# Mutating an antibody Fv against a Microbacterium cupin

The antibody covered a patch of β-strands and adjoining loops on a cupin from Microbacterium, where hydrophobic side chains lay among charged ones.

Target sequence: MREYITTPGRGPRLHRHPYAETFVIHHGRALFTVGEEQVVGVGGQILVVPSLVTHRFEVLDGGTYEATHVHASDRFITEWLE

Starting Fv: VH: EVQLVESGGGLIQPGGSLRLSCAASGLTLRNHFMSWVRQAPGKGLEWVSVISPLGSTFYADSVKGRFTISRDNSKNTLYLQMNSLRAEDTAVYYCARGALNLDSWGQGTLVTVSS VL: DIQMTQSPSSLSASVGDRVTITCQASQDIRNYLNWYQQKPGKAPKLLIYDASNLQTGVPSRFSGSGSGTDFTFTISSLQPEDIATYYCQQDLGLPLTFGQGTRLEIK

Here is the predicted structure of the unmutated complex.
Amino acid sequence: MREYITTPGRGPRLHRHPYAETFVIHHGRALFTVGEEQVVGVGGQILVVPSLVTHRFEVLDGGTYEATHVHASDRFITEWLE
Amino acid sequence: EVQLVESGGGLIQPGGSLRLSCAASGLTLRNHFMSWVRQAPGKGLEWVSVISPLGSTFYADSVKGRFTISRDNSKNTLYLQMNSLRAEDTAVYYCARGALNLDSWGQGTLVTVSS
Amino acid sequence: DIQMTQSPSSLSASVGDRVTITCQASQDIRNYLNWYQQKPGKAPKLLIYDASNLQTGVPSRFSGSGSGTDFTFTISSLQPEDIATYYCQQDLGLPLTFGQGTRLEIK
Repeated sequence: MREYITTPGRGPRLHRHPYAETFVIHHGRALFTVGEEQVVGVGGQILVVPSLVTHRFEVLDGGTYEATHVHASDRFITEWLE
Repeated sequence: EVQLVESGGGLIQPGGSLRLSCAASGLTLRNHFMSWVRQAPGKGLEWVSVISPLGSTFYADSVKGRFTISRDNSKNTLYLQMNSLRAEDTAVYYCARGALNLDSWGQGTLVTVSS
Repeated sequence: DIQMTQSPSSLSASVGDRVTITCQASQDIRNYLNWYQQKPGKAPKLLIYDASNLQTGVPSRFSGSGSGTDFTFTISSLQPEDIATYYCQQDLGLPLTFGQGTRLEIK
């Protein structure tokens, strides 16, 4: 799924999937929370969240976030923790 | 106009605790990344912490485990709880809007940690 | 952490002079570099973001350039009110890091 987010602070609340999710970041920056760790994702990076690892992200200030989010499943399956 | 006003600074002994406040007007804190930055007397700027709109937090290694950033959205106020204070924490503490480029700043509040 | 090194540490210049301050990053930070002005006894003020973009309300005599590891901040014609310390700051990632500052005085 291709994502375009211009508003700082936008992003999904904490959740996990019974499959891996890959974030192919084309442009911009976002703060990712993966498990207990935080990392800034930036355009040109690929971030992989393993199956059942809790995560969220929030688009940072300083420009449009553009990425492709790849779910390693033929269906979207989401467990919300928030 | 965005205004940020820090308070809660003062003189404290090593090992003590303080809570700083940052009252905001002209913006809704819930919708913004907010940072704390400090400046020791006569020294440069050191980033301390950030809180996201969803409540994610990040800390400089020098304060991790001792400082806690938080906010009360109903009071539109940002906080920094500082525990186990050390002499090297002596600084003017600023709150600022943003996580990356810090585009609005308060006037600062002085924290002095001394025996 | 990304280290930011400014040059010079201080300088004196006359009103009307062109002033140049440089900033080096310890790694490639693309254009993720901000410049701040801090007048004595005051909070820092954001002047320039993304290496070259002027913040709203900032006079056009201020400019920035560079990418990668080498960045330049310029005041085209120094004014008396520009007495301050200037800081560069990277925002490629967290933690944010600042240069040590450049103190600018009028002769």

Numbering runs sequentially along each chain. H: and L: mark the antibody's heavy and light chains, and unprefixed residues belong to the target. All structures and binding changes came from a prediction model's assessment of each variant's interface, not from measurement. Each variant was built from, and compared with, the best design so far.

## H:F58H and L:R30Y

H:Phe58 rested against Gln38, and L:Arg30 hydrogen-bonded to the Gly43 backbone. Replacing both was predicted to impair binding severely. No reliable complex emerged, and the loss could not be assigned to either mutation alone.

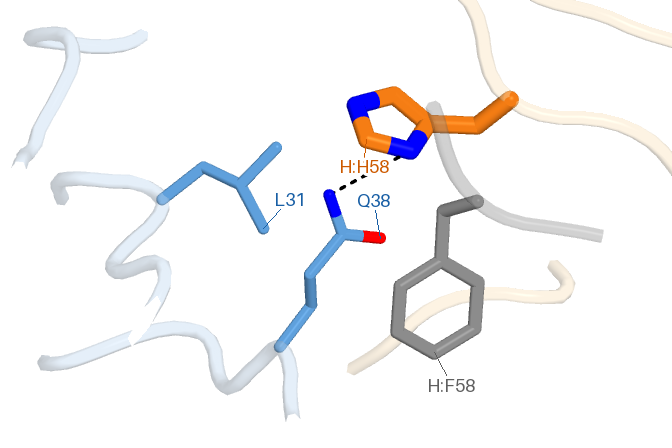
H:F58H near Leu31 and Gln38, with the old side chain gray, the new one orange and target residues blue. Throughout, dashed lines are the polar contacts of just the one model drawn; the text goes by what most predictions agree on, which may be fewer bonds.

## H:N101Q

H:Asn101, in CDR-H3, only grazed Asp61 and Gly62. Glutamine was predicted to improve binding and was kept. The residue now made a backbone hydrogen bond to Asp61, so the longer side chain may have helped seat the loop.

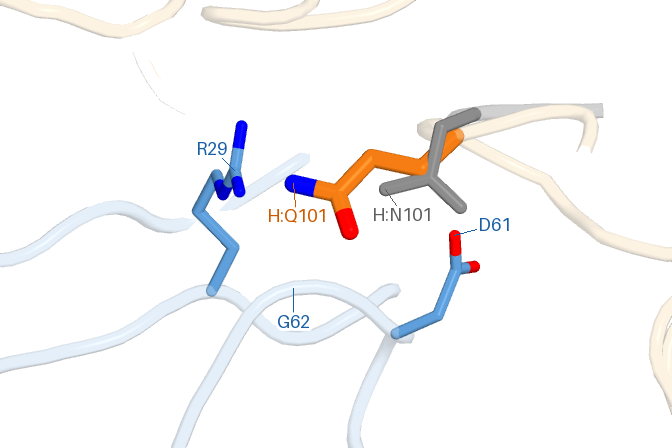
H:N101Q beside Arg29, Asp61 and Gly62.

## L:L94F

L:Leu94, in CDR-L3, lay against Val40. Phenylalanine left predicted binding essentially unchanged, so leucine stayed. The ring still met Val40, while contacts gained elsewhere, H:Phe58 with Leu31 and a salt bridge from L:Asp50 to Arg29, brought no evident benefit.

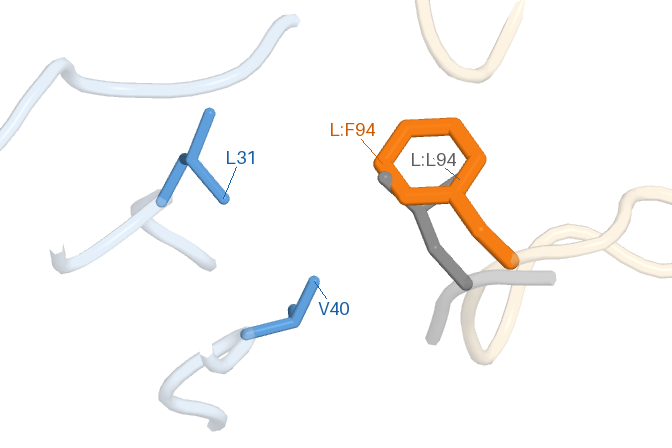
L:L94F with Leu31 and Val40.

## H:L100Q

H:Leu100, in CDR-H3, nestled against Arg29, Leu60 and Asp61, its backbone hydrogen-bonded to Asp61. Glutamine was predicted to impair binding greatly. The model found no convincing placement, perhaps because a polar amide suited the hydrophobic surroundings of Leu60 poorly.

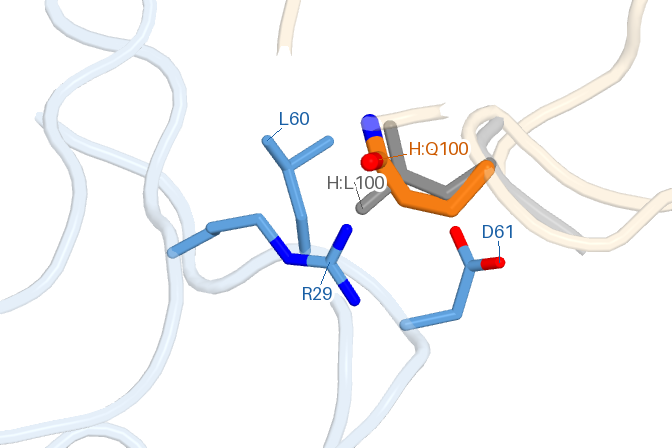
H:L100Q laid onto the earlier design's pose, with Arg29, Leu60 and Asp61.

## H:L100F

The same leucine, lodged between Arg29 and Leu60, next became phenylalanine. Predicted binding fell sharply, again without a dependable pose. Hydrophobicity alone seemed insufficient, and the broad ring may not have fitted.

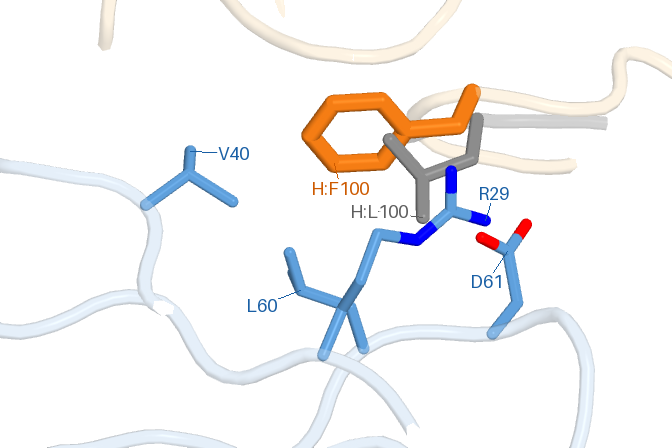
H:L100F among Arg29, Val40, Leu60 and Asp61.

## L:L94W

Tryptophan replaced the leucine that touched Val40. This mutation was predicted to improve binding and was carried forward. The indole reached Leu31 and Leu60, plausibly covering hydrophobic surface beyond the reach of leucine or phenylalanine. H:Phe33 and H:Phe58 also met Leu31, although H:Phe33 left Val59, and H:Ser56 traded hydrogen bonds with Thr33 and Glu58 for one with Gln38.

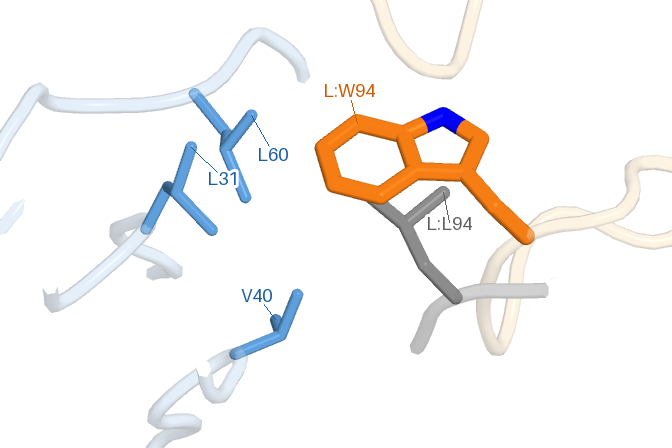
L:L94W with Leu31, Val40 and Leu60.

## H:P53I

H:Pro53, in CDR-H2, sat against Gly9. With isoleucine, the model predicted a large impairment of binding. The new residue touched Pro8 and Gly9 and made a backbone hydrogen bond to Glu58, and L:Leu92 met Val42. However, H:Phe33 lost Leu31, and backbone hydrogen bonds from H:Leu54 to Arg56 and H:Gln101 to Asp61 disappeared. Proline's rigidity may have held the loop in a shape that supported the wider interface.

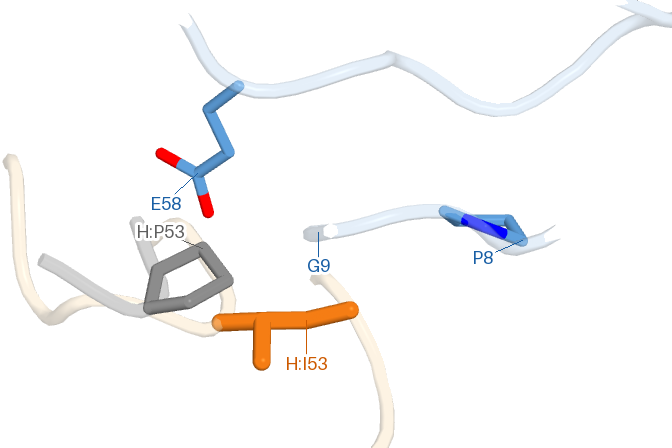
H:P53I next to Pro8, Gly9 and Glu58.

## L:D91A

L:Asp91, in CDR-L3, held Arg29 through a salt bridge and a backbone hydrogen bond. Alanine made little difference to predicted binding and was not adopted. The backbone bond survived, suggesting that the lost charge pair had contributed little.

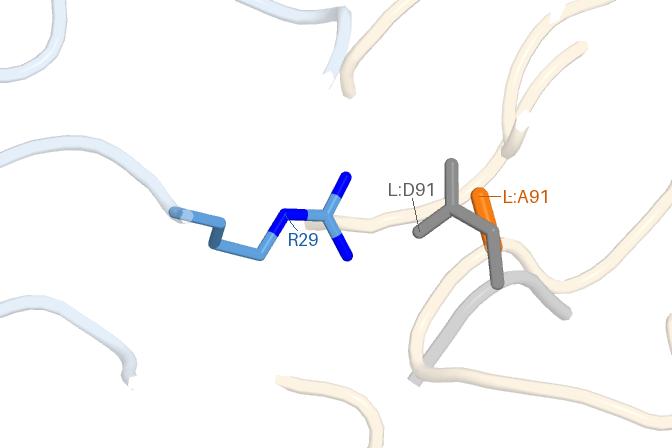
L:D91A facing Arg29.

## H:S56Q

H:Ser56, in CDR-H2, hydrogen-bonded to Gln38 and Arg56. Glutamine was predicted to impair binding. The antibody adopted a different pose, with the new residue against Asp61, possibly because the original site had no room for a long side chain.

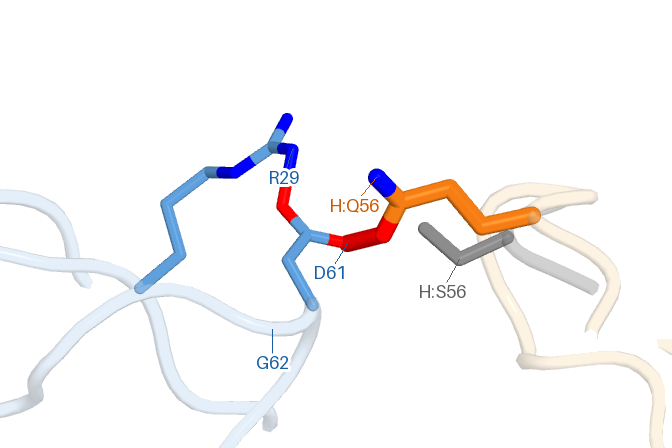
H:S56Q with Arg29, Asp61 and Gly62, the old binder laid onto the new pose.

## H:L100A

H:Leu100 still contacted Arg29 and Leu60 and bonded to Asp61 through its backbone. Trimming it to alanine weakened predicted binding. The pose changed, leaving alanine against Arg10. Together with the glutamine and phenylalanine variants, this implied that leucine's size, shape and hydrophobicity all mattered.

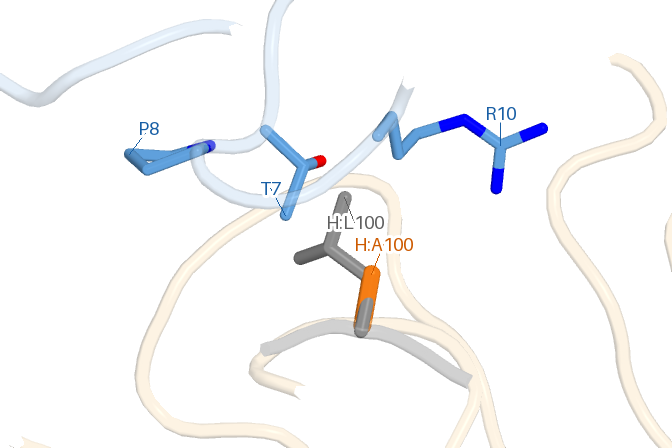
H:L100A with Thr7, Pro8 and Arg10, the old binder laid onto the new pose.

## H:Q101R

By now H:Gln101 lay against Asp61, bonded to it through its own backbone, and hydrogen-bonded to the Gly62 backbone. Arginine was predicted to impair binding. It kept the Asp61 contacts but formed no salt bridge, and touched Gly62 without bonding to it. Glutamine apparently offered a better match of reach and hydrogen bonding than arginine or asparagine.

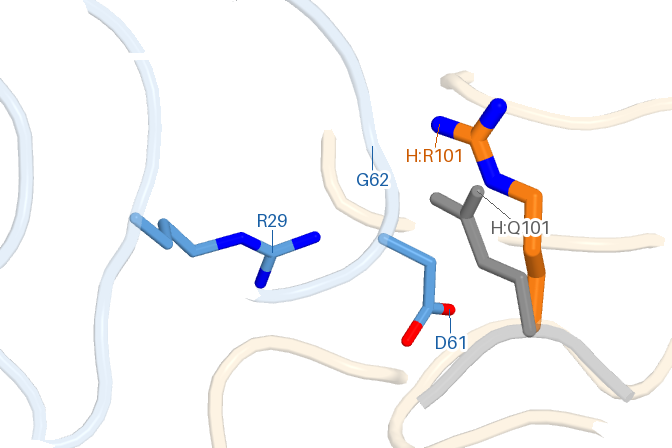
H:Q101R beside Arg29, Asp61 and Gly62.

## H:L54T

H:Leu54, in CDR-H2, leaned on Arg56 and Glu58 and made backbone hydrogen bonds to both. Predicted binding declined with threonine. It touched both residues and added a hydrogen bond to Glu58, but its backbone bond to Arg56 vanished, as did the bond from H:Ser56 to Arg56. Branching so near the backbone may have been awkward here.

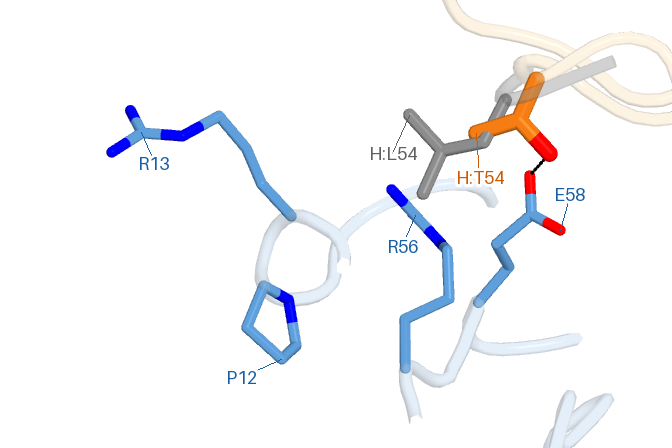
H:L54T among Pro12, Arg13, Arg56 and Glu58.

## H:S52G

H:Ser52, in CDR-H2, hydrogen-bonded to Glu58. Removing its side chain was predicted to impair binding. Glycine scarcely reached Glu58, and H:Phe33 lost Leu31. The hydroxyl had probably helped anchor the loop to the carboxylate.

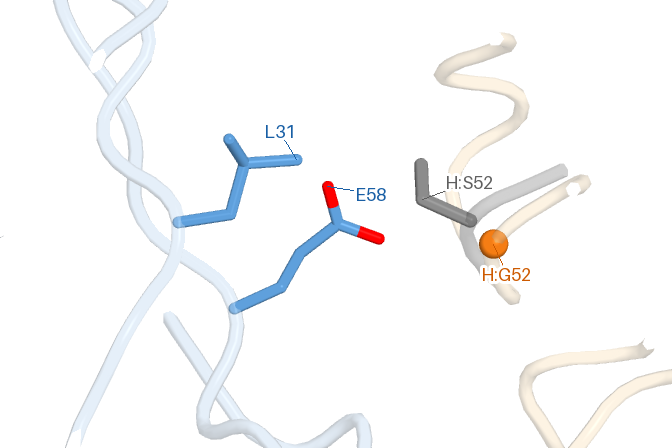
H:S52G with Leu31 and Glu58.

## H:G98D

H:Gly98, in CDR-H3, made only marginal contact with Asp61. Predicted binding stayed about level with aspartate, and glycine was retained. The pose shifted, placing the new negative charge near Glu58. These contacts did not explain why a normally repulsive pairing carried no clear cost.

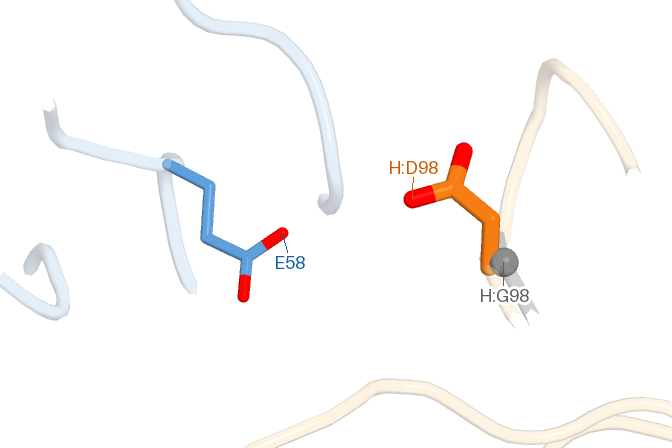
H:G98D near Glu58, the old binder laid onto the new pose.

## H:L54S

Serine next replaced H:Leu54, which lay along Arg56 and Glu58 and bonded to both through its backbone. The mutation was predicted to improve binding and was kept. Serine touched Arg56 and engaged Glu58 through both backbone and side chain. It gained and lost the same hydrogen bonds as threonine, so these did not explain the opposite outcomes. The smaller, unbranched side chain may simply have fitted with less strain.

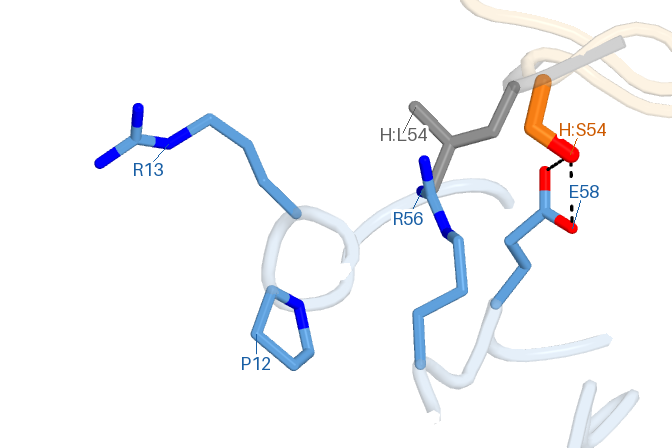
H:L54S among Pro12, Arg13, Arg56 and Glu58.

## H:S56T and L:D50L

H:Ser56 now hydrogen-bonded only to Gln38, while L:Asp50, in CDR-L2, just brushed Arg29 and Gly62. Together, the mutations were predicted to improve binding, and both were retained. H:Thr56 rested against Leu31 and Gln38, and L:Leu50 against Gly62. Added nonpolar contact may have helped, with threonine compact enough to fit where glutamine had not, but neither mutation was tested alone.

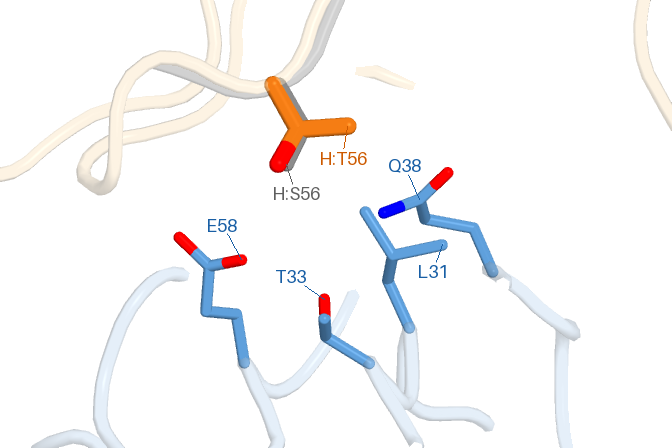
H:S56T with Leu31, Thr33, Gln38 and Glu58.

## The resulting design

The best design overall carried H:L54S, H:S56T, H:N101Q, L:D50L and L:L94W. Its interface was modelled with confidence, and it was predicted to bind far better than the starting Fv.

Final Fv: VH: EVQLVESGGGLIQPGGSLRLSCAASGLTLRNHFMSWVRQAPGKGLEWVSVISPSGTTFYADSVKGRFTISRDNSKNTLYLQMNSLRAEDTAVYYCARGALQLDSWGQGTLVTVSS VL: DIQMTQSPSSLSASVGDRVTITCQASQDIRNYLNWYQQKPGKAPKLLIYLASNLQTGVPSRFSGSGSGTDFTFTISSLQPEDIATYYCQQDLGWPLTFGQGTRLEIK

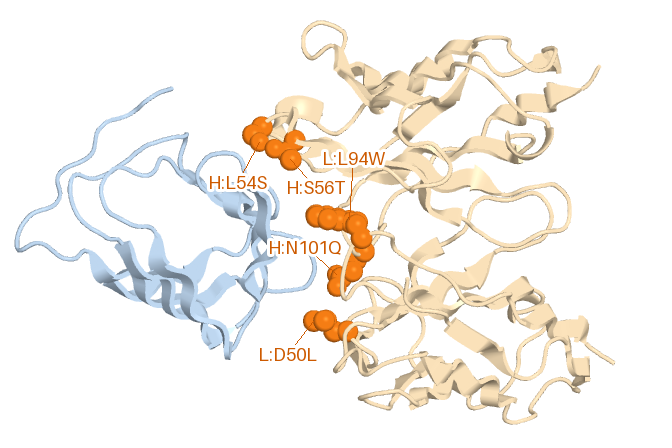
The final complex, with the target pale blue, the binder pale orange and side chains that differ from the start as orange spheres.

## What this target wanted from a binder

The predictions favored hydrophobic cover over Leu31, Val40 and Leu60. Tryptophan at L:94 reached all three in the final design, supported by H:Phe33 and H:Phe58. Beside Arg29 and Leu60, H:100 called for leucine over the polar, aromatic and smaller alternatives tried.

Around Glu58, the model preferred small hydroxyl side chains, serine at both H:52 and H:54, flanking proline at H:53. The Asp61–Gly62 loop was best met by CDR-H3 backbone hydrogen bonds and glutamine at H:101. Threonine at H:56 and leucine at L:50 were supported only as a pair, and the salt bridge to Arg29 appeared dispensable.

The predictions argued against replacing H:Leu100 or H:Pro53, removing the H:52 hydroxyl, and changing H:Phe58 and L:Arg30 together. They also disfavored threonine at H:54, glutamine at H:56 and arginine at H:101, where a plausible polar partner nearby did not ensure a good fit.